The target was a DUF3606 domain-containing protein from Ignavibacteriota, possibly a single domain of a longer chain. The site was a mostly helical surface that mixed hydrophobic and charged side chains.

Target sequence: MRVRSESVDMRRYPFRGIYTEVAKEEGVTPEAIRQAVKYGNPRILEKVAGKIEERRAKVRRYNDAVA

Starting nanobody (VHH): QVQLVESGGGLVQAGGSLRLSCAASGSTASISFSGWYRQAPGKERELVAAIFRVGGITYYADSVKGRFTISRDNAKNTVYLQMNSLKPEDTAVYYCAAFTYTGNLDYWGQGTQVTVSS

All structures and outcomes here came from a structural model, so they are plausible predictions that have not been checked by experiment. Residues are numbered sequentially along each chain, without an antibody numbering scheme.

At the start, the binder's Phe33, Phe52, Ile57, Tyr59 and Phe99 lay across the target's Val37, Pro42, Leu45, Ala49, Ile52 and Glu53, while the binder's Ser32 hydrogen-bonded to target Glu46. Framework residues Tyr37, Glu44 and Leu47 met the target from Lys38 to Gly40. Each mutant was made from, and compared with, the best design so far, which I'll call the template.

The first mutant combined Gly55Asn in CDR2 with Phe99Val in CDR3, and it underperformed in silico. Gly55 had grazed the target's Glu53 and Arg56, and Phe99 had rested against target Pro42. The mutant could not be placed reliably on the target. Valine may have been too short to cover the proline, or the loop may have needed glycine's flexibility, but the two effects could not be separated.

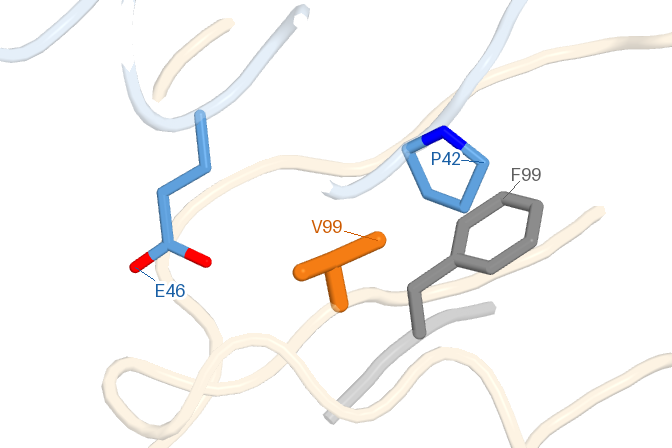
Phe99Val near target Pro42 and Glu46, with the old side chain in gray, the new one in orange and target residues in blue. Only one of the repeated predictions is pictured each time, with dashes for its possible hydrogen bonds; some don't hold up in repeat predictions, and the text doesn't count them.

Phe33Leu, in CDR1, was predicted to be damaging. The phenylalanine had covered the target's Pro42 and Leu45, and with leucine no dependable binding mode emerged. Both side chains are hydrophobic, so this patch probably called for the breadth of an aromatic ring, which often stacks well against proline.

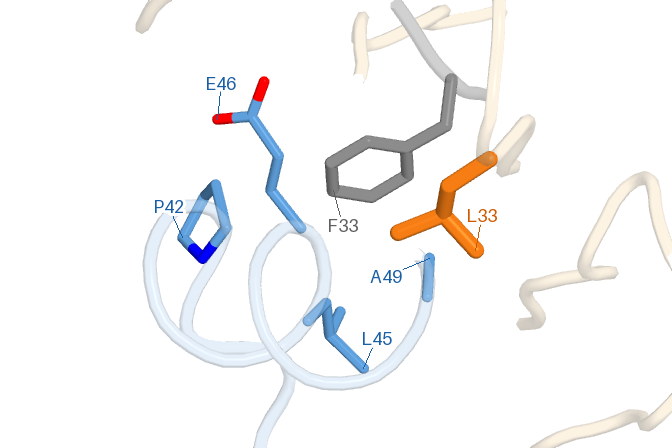
Phe33Leu alongside target Pro42, Leu45, Glu46 and Ala49.

With Val54Arg in CDR2, the modelled interface improved. Valine had only just reached the target's Glu53, whereas arginine lay against it. The longer side chain presumably closed the gap while bringing positive charge to an acidic part of the helix. This mutant became the template.

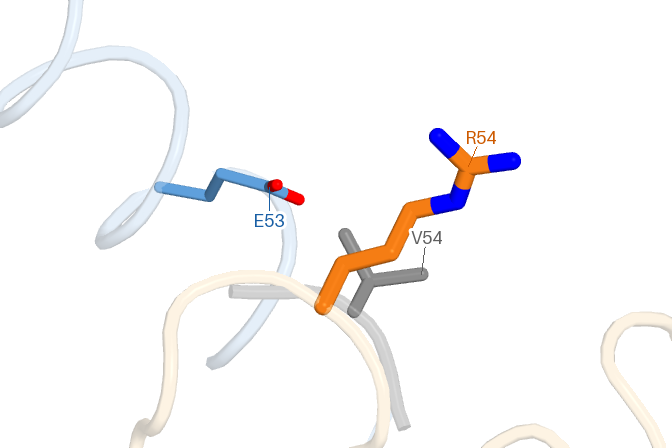
Val54Arg next to target Glu53.

Pairing Phe33Leu with Phe99His gave what was expected to be a weaker binder. Both original rings had touched target Pro42, with Phe33 also reaching Leu45, and the mutant's placement was uncertain. Since Phe33Leu had already been unfavorable alone, the result said little about the histidine.

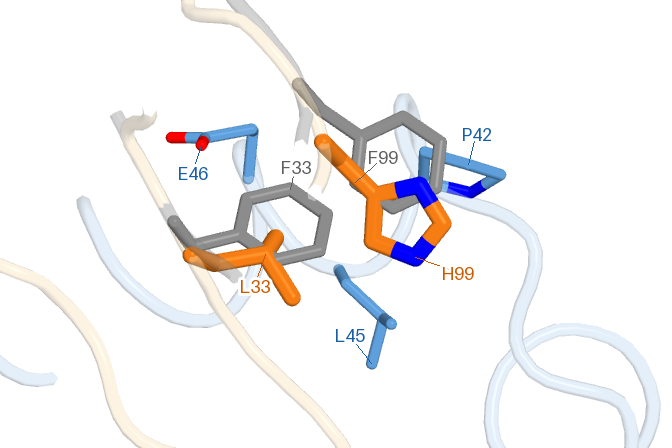
Phe33Leu and Phe99His around target Pro42, Leu45 and Glu46.

The CDR3 replacement Gly103Asn outperformed the template in silico. Neither glycine nor asparagine kept up any contact with the target, so the contacts at this position did not explain the gain. An effect on loop shape was one possibility. Asn103 was carried forward alongside Arg54.

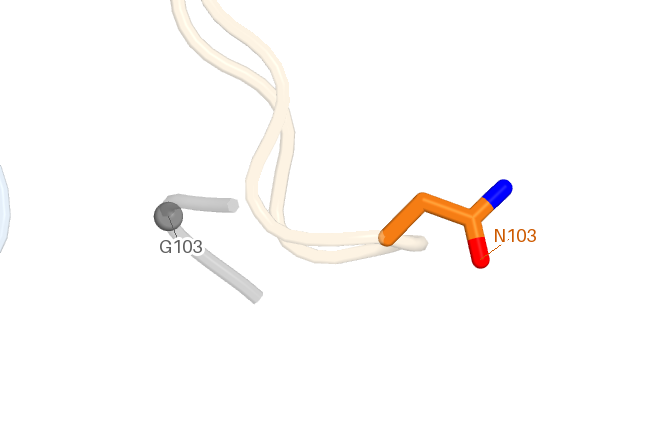
Gly103Asn, with the old binder laid onto the new pose and no target residue near enough to draw.

When Ile57His was introduced in CDR2, the modelled interface deteriorated sharply. Isoleucine had nestled against the target's Ala49, Ile52 and Glu53, while the histidine mutant had no convincing docked arrangement. A flat, polar imidazole was probably a poor substitute for a branched hydrocarbon on this largely nonpolar patch.

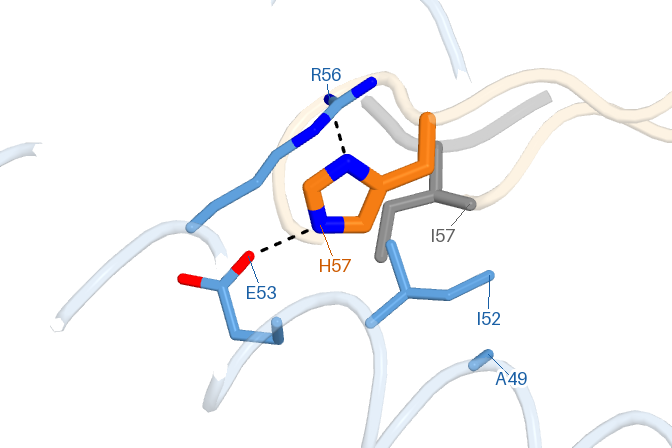
Ile57His among target Ala49, Ile52, Glu53 and Arg56.

Arg54Asn was predicted to be severely damaging. In the current template, Arg54 formed salt bridges with the target's Glu46 and Glu53 and stretched over Ala49, Gly50 and Glu53. With asparagine, the model could not settle on a complex. A short, neutral amide offers neither arginine's reach nor its charge, and both likely mattered between these glutamates.

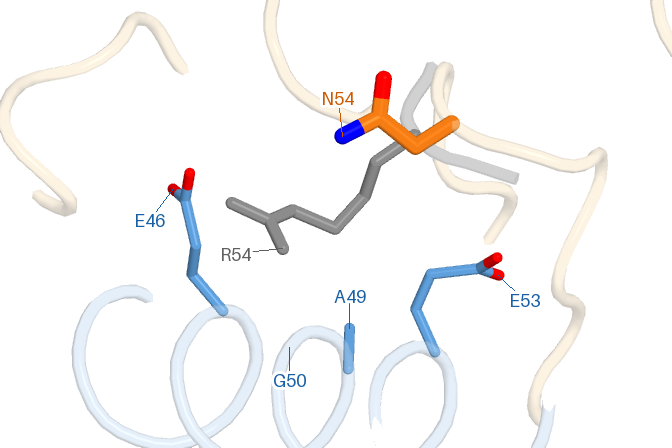
Arg54Asn facing target Glu46, Ala49, Gly50 and Glu53.

Tyr101Gly in CDR3 was predicted to be tolerated, with no clear gain, and the template stayed as it was. The tyrosine had made no lasting target contact, and the glycine merely brushed target Glu46. That so large a side chain could go suggested it contributed little to the interface.

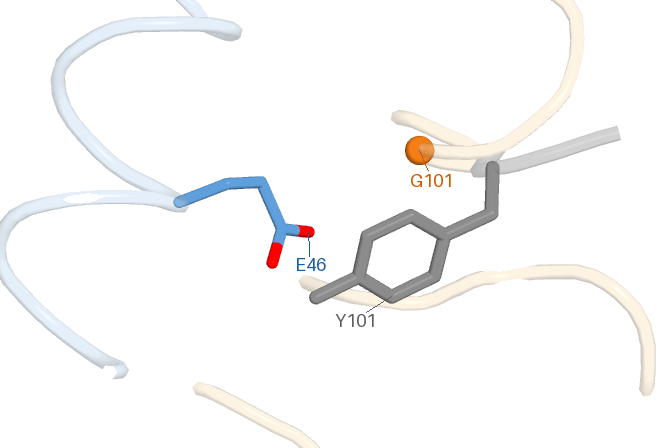
Tyr101Gly near target Glu46.

Ala29Ser in CDR1 performed about the same as the template in silico and was not kept. Neither residue engaged the target consistently, so the added hydroxyl apparently had no partner there.

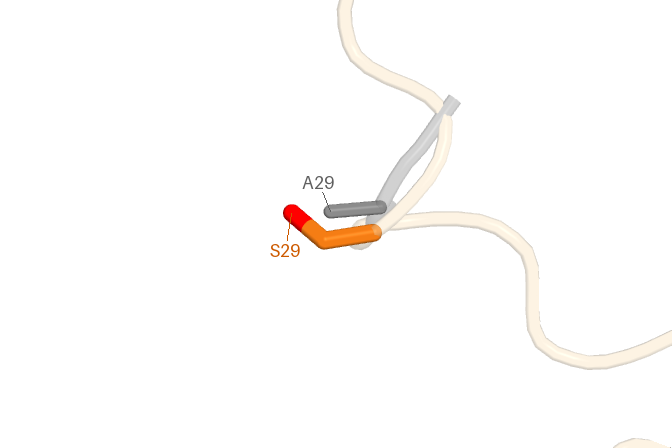
Ala29Ser, with no target residue close enough to be drawn.

The mutant carrying Phe52Ile in CDR2 and Phe99Tyr in CDR3 was expected to be a much weaker binder. Phe52 had spanned the target's Leu45, Glu46 and Ala49 in the middle of the site, and Phe99 had covered target Pro42. No trustworthy complex was obtained. Losing the central ring was a plausible cause, although the new hydroxyl at position 99 could also have contributed.

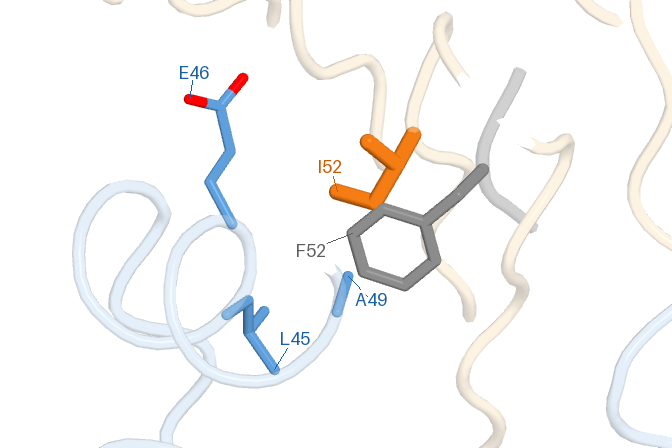
Phe52Ile beside target Leu45, Glu46 and Ala49.

Thr58Ser and Tyr59Lys, neighbors in CDR2, together underperformed by a wide margin in silico. Thr58 had had no persistent target contact, whereas Tyr59 had leaned on target Val37. The mutant's binding mode was unresolved. I would suspect the lysine, which put a charge next to nonpolar surface, but neither replacement was tested alone.

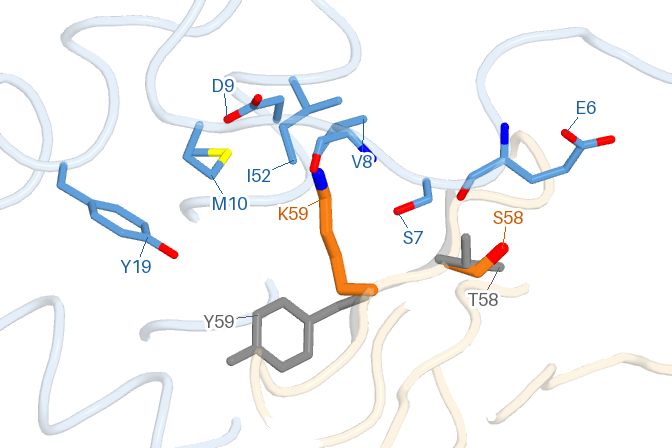
Tyr59Lys and Thr58Ser, with the mutant laid onto the earlier design's pose, near target residues including Val8, Asp9, Met10, Tyr19 and Ile52.

With Phe52Leu alone, the modelled interface deteriorated greatly. The ring had lain over the target's Leu45, Glu46 and Ala49, and without it the binder could not be positioned with confidence. This isolated position 52 and suggested that hydrophobicity was not enough there. The broad, flat face of phenylalanine seemed to matter, which also fitted the earlier isoleucine result.

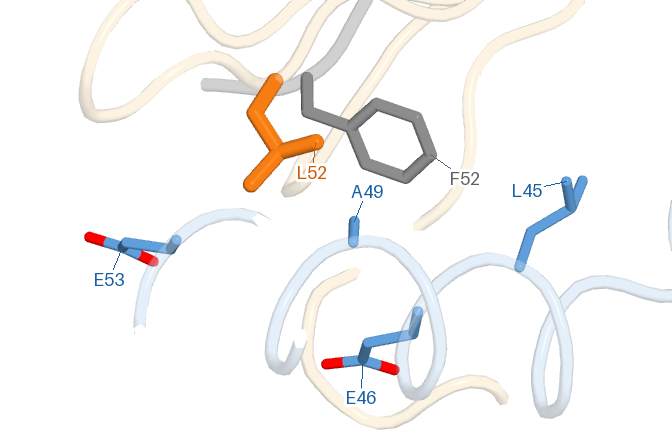
Phe52Leu with target Leu45, Glu46, Ala49 and Glu53.

The combination of Tyr59Leu and Phe99His was predicted to be advantageous. Where Tyr59 had touched target Val37, Leu59 met target Ile52, and His99 kept the contact with target Pro42. Framework Leu47 no longer rested on target Gly40. Leucine may have fitted the aliphatic surface better while histidine preserved a ring against the proline, but neither could be credited separately. Both replacements entered the template.

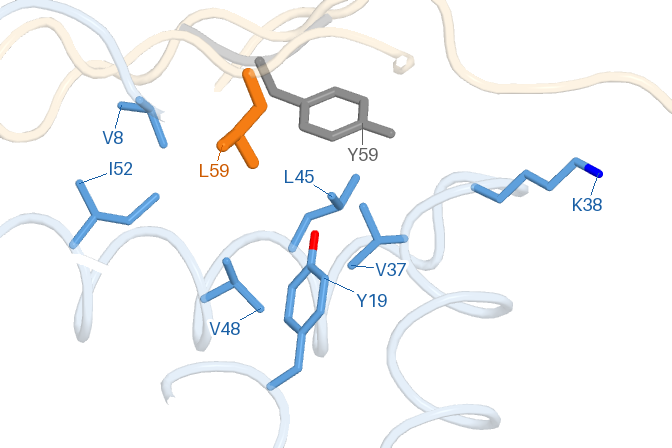
Tyr59Leu amid target Val8, Tyr19, Val37, Lys38, Leu45, Val48 and Ile52.

Thr102Ser in CDR3 left the modelled interface essentially unchanged and was not retained. The position had no regular contact with the target before or after, so removing a methyl group presumably cost little.

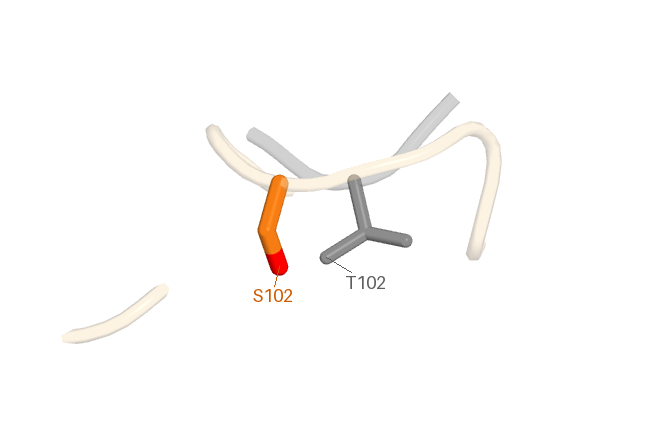
Thr102Ser, with no target residue within drawing range.

A mutant with Ser32Pro in CDR1 and Gly55Arg in CDR2 heavily underperformed in silico. Proline gave up the serine's hydrogen bond to target Glu46. Arg55 formed salt bridges with the target's Glu46 and Glu53 and lay against Ala49 and Glu53, and the binder's Gly56 gained a backbone hydrogen bond to target Arg56. However, the binder's Arg54 lost its salt bridge to Glu46 and its contact with Ala49, and its Phe52 also parted from Glu46. The new arginine seemed to compete for partners that were already taken, though the proline could equally have been responsible for the outcome.

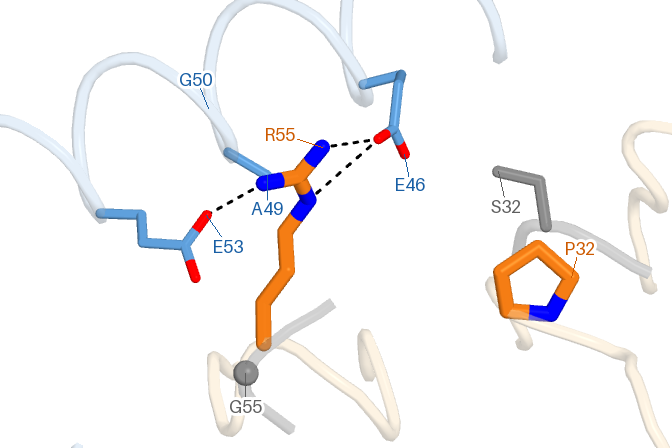
Gly55Arg and Ser32Pro along target Glu46, Ala49, Gly50 and Glu53.

Tyr101Gly with Leu105Tyr was predicted to be tolerated but no better, so the template was unchanged. Neither CDR3 position held a target contact in either form. Elsewhere, the binder's Arg54 gained packing against target Glu53, without evident benefit.

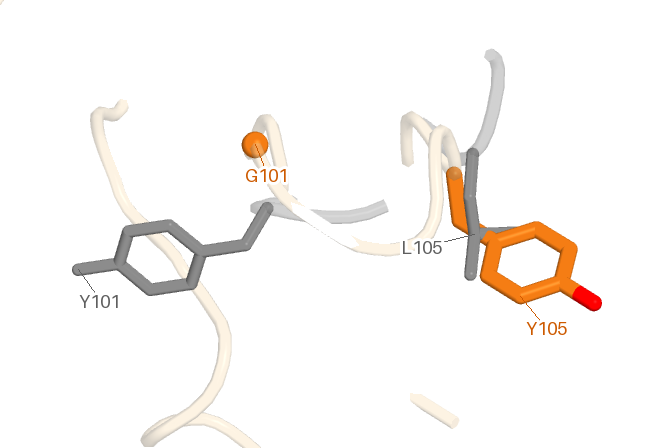
Tyr101Gly and Leu105Tyr, with no target residue near enough to show.

Combining Gly55Leu with Leu59Glu produced a design expected to bind far more weakly. Gly55 had skimmed the target's Glu53 and Arg56, and Leu59 had sat against target Ile52. The mutant's own contacts were too uncertain to interpret. A carboxylate would be costly to bury against isoleucine, and leucine might have crowded the loop at position 55, so either replacement could have done harm.

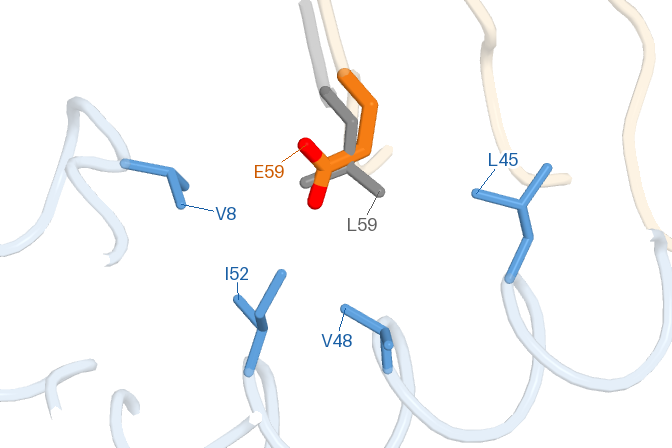
Leu59Glu near target Val8, Leu45, Val48 and Ile52.

After Ile57Pro, the modelled interface deteriorated. Proline still touched the target's Ala49, Ile52 and Glu53, and the binder's Phe33 picked up a contact with target Glu46. Nearby, however, Arg54 lost its salt bridge to Glu46 and its packing against target Ala49 and Gly50. Proline's constrained backbone may have shifted CDR2 enough to disturb the arginine.

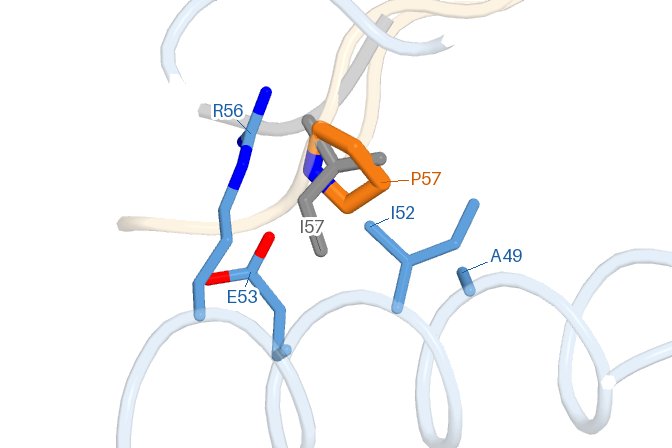
Ile57Pro against target Ala49, Ile52, Glu53 and Arg56.

The best design overall carried Val54Arg, Tyr59Leu, Phe99His and Gly103Asn. It far outperformed the starting nanobody in silico, although its interface was predicted with only moderate confidence.

Final sequence: QVQLVESGGGLVQAGGSLRLSCAASGSTASISFSGWYRQAPGKERELVAAIFRRGGITLYADSVKGRFTISRDNAKNTVYLQMNSLKPEDTAVYYCAAHTYTNNLDYWGQGTQVTVSS

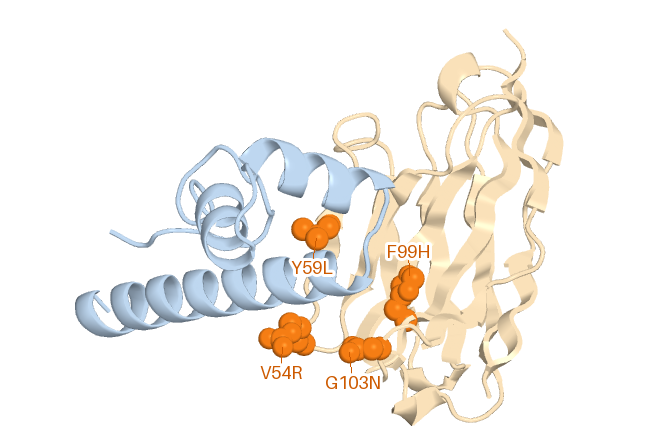
The whole final complex, with the target in pale blue, the binder in pale orange and side chains that differ from the start as orange spheres.

For this target, the predictions favored a well-fitted hydrophobic surface with a positive charge beside it. That meant phenylalanine at binder positions 33 and 52, covering target Pro42, Leu45 and Ala49, isoleucine at 57 against target Ala49 and Ile52, and arginine at 54 between target Glu46 and Glu53. Leucine at 59 and histidine at 99 were favored as a pair, and asparagine at 103 helped for reasons the contacts did not reveal. The binder's Ser32 kept its hydrogen bond to target Glu46, and framework Tyr37, Glu44 and Leu47 held the target's Lys38 to Gly40 stretch, though those framework positions were never varied.

The predictions argued against leucine at binder positions 33 or 52, a short neutral residue at 54, and histidine or proline at 57. Charge at 59, proline at 32 and replacements of Gly55 were also suspect, but appeared only in double mutants. The replacements tried at 29, 101, 102 and 105 made little difference, so the modelled priority was to keep the central rings and Ile57 in place and leave Arg54 free to reach the target's glutamates.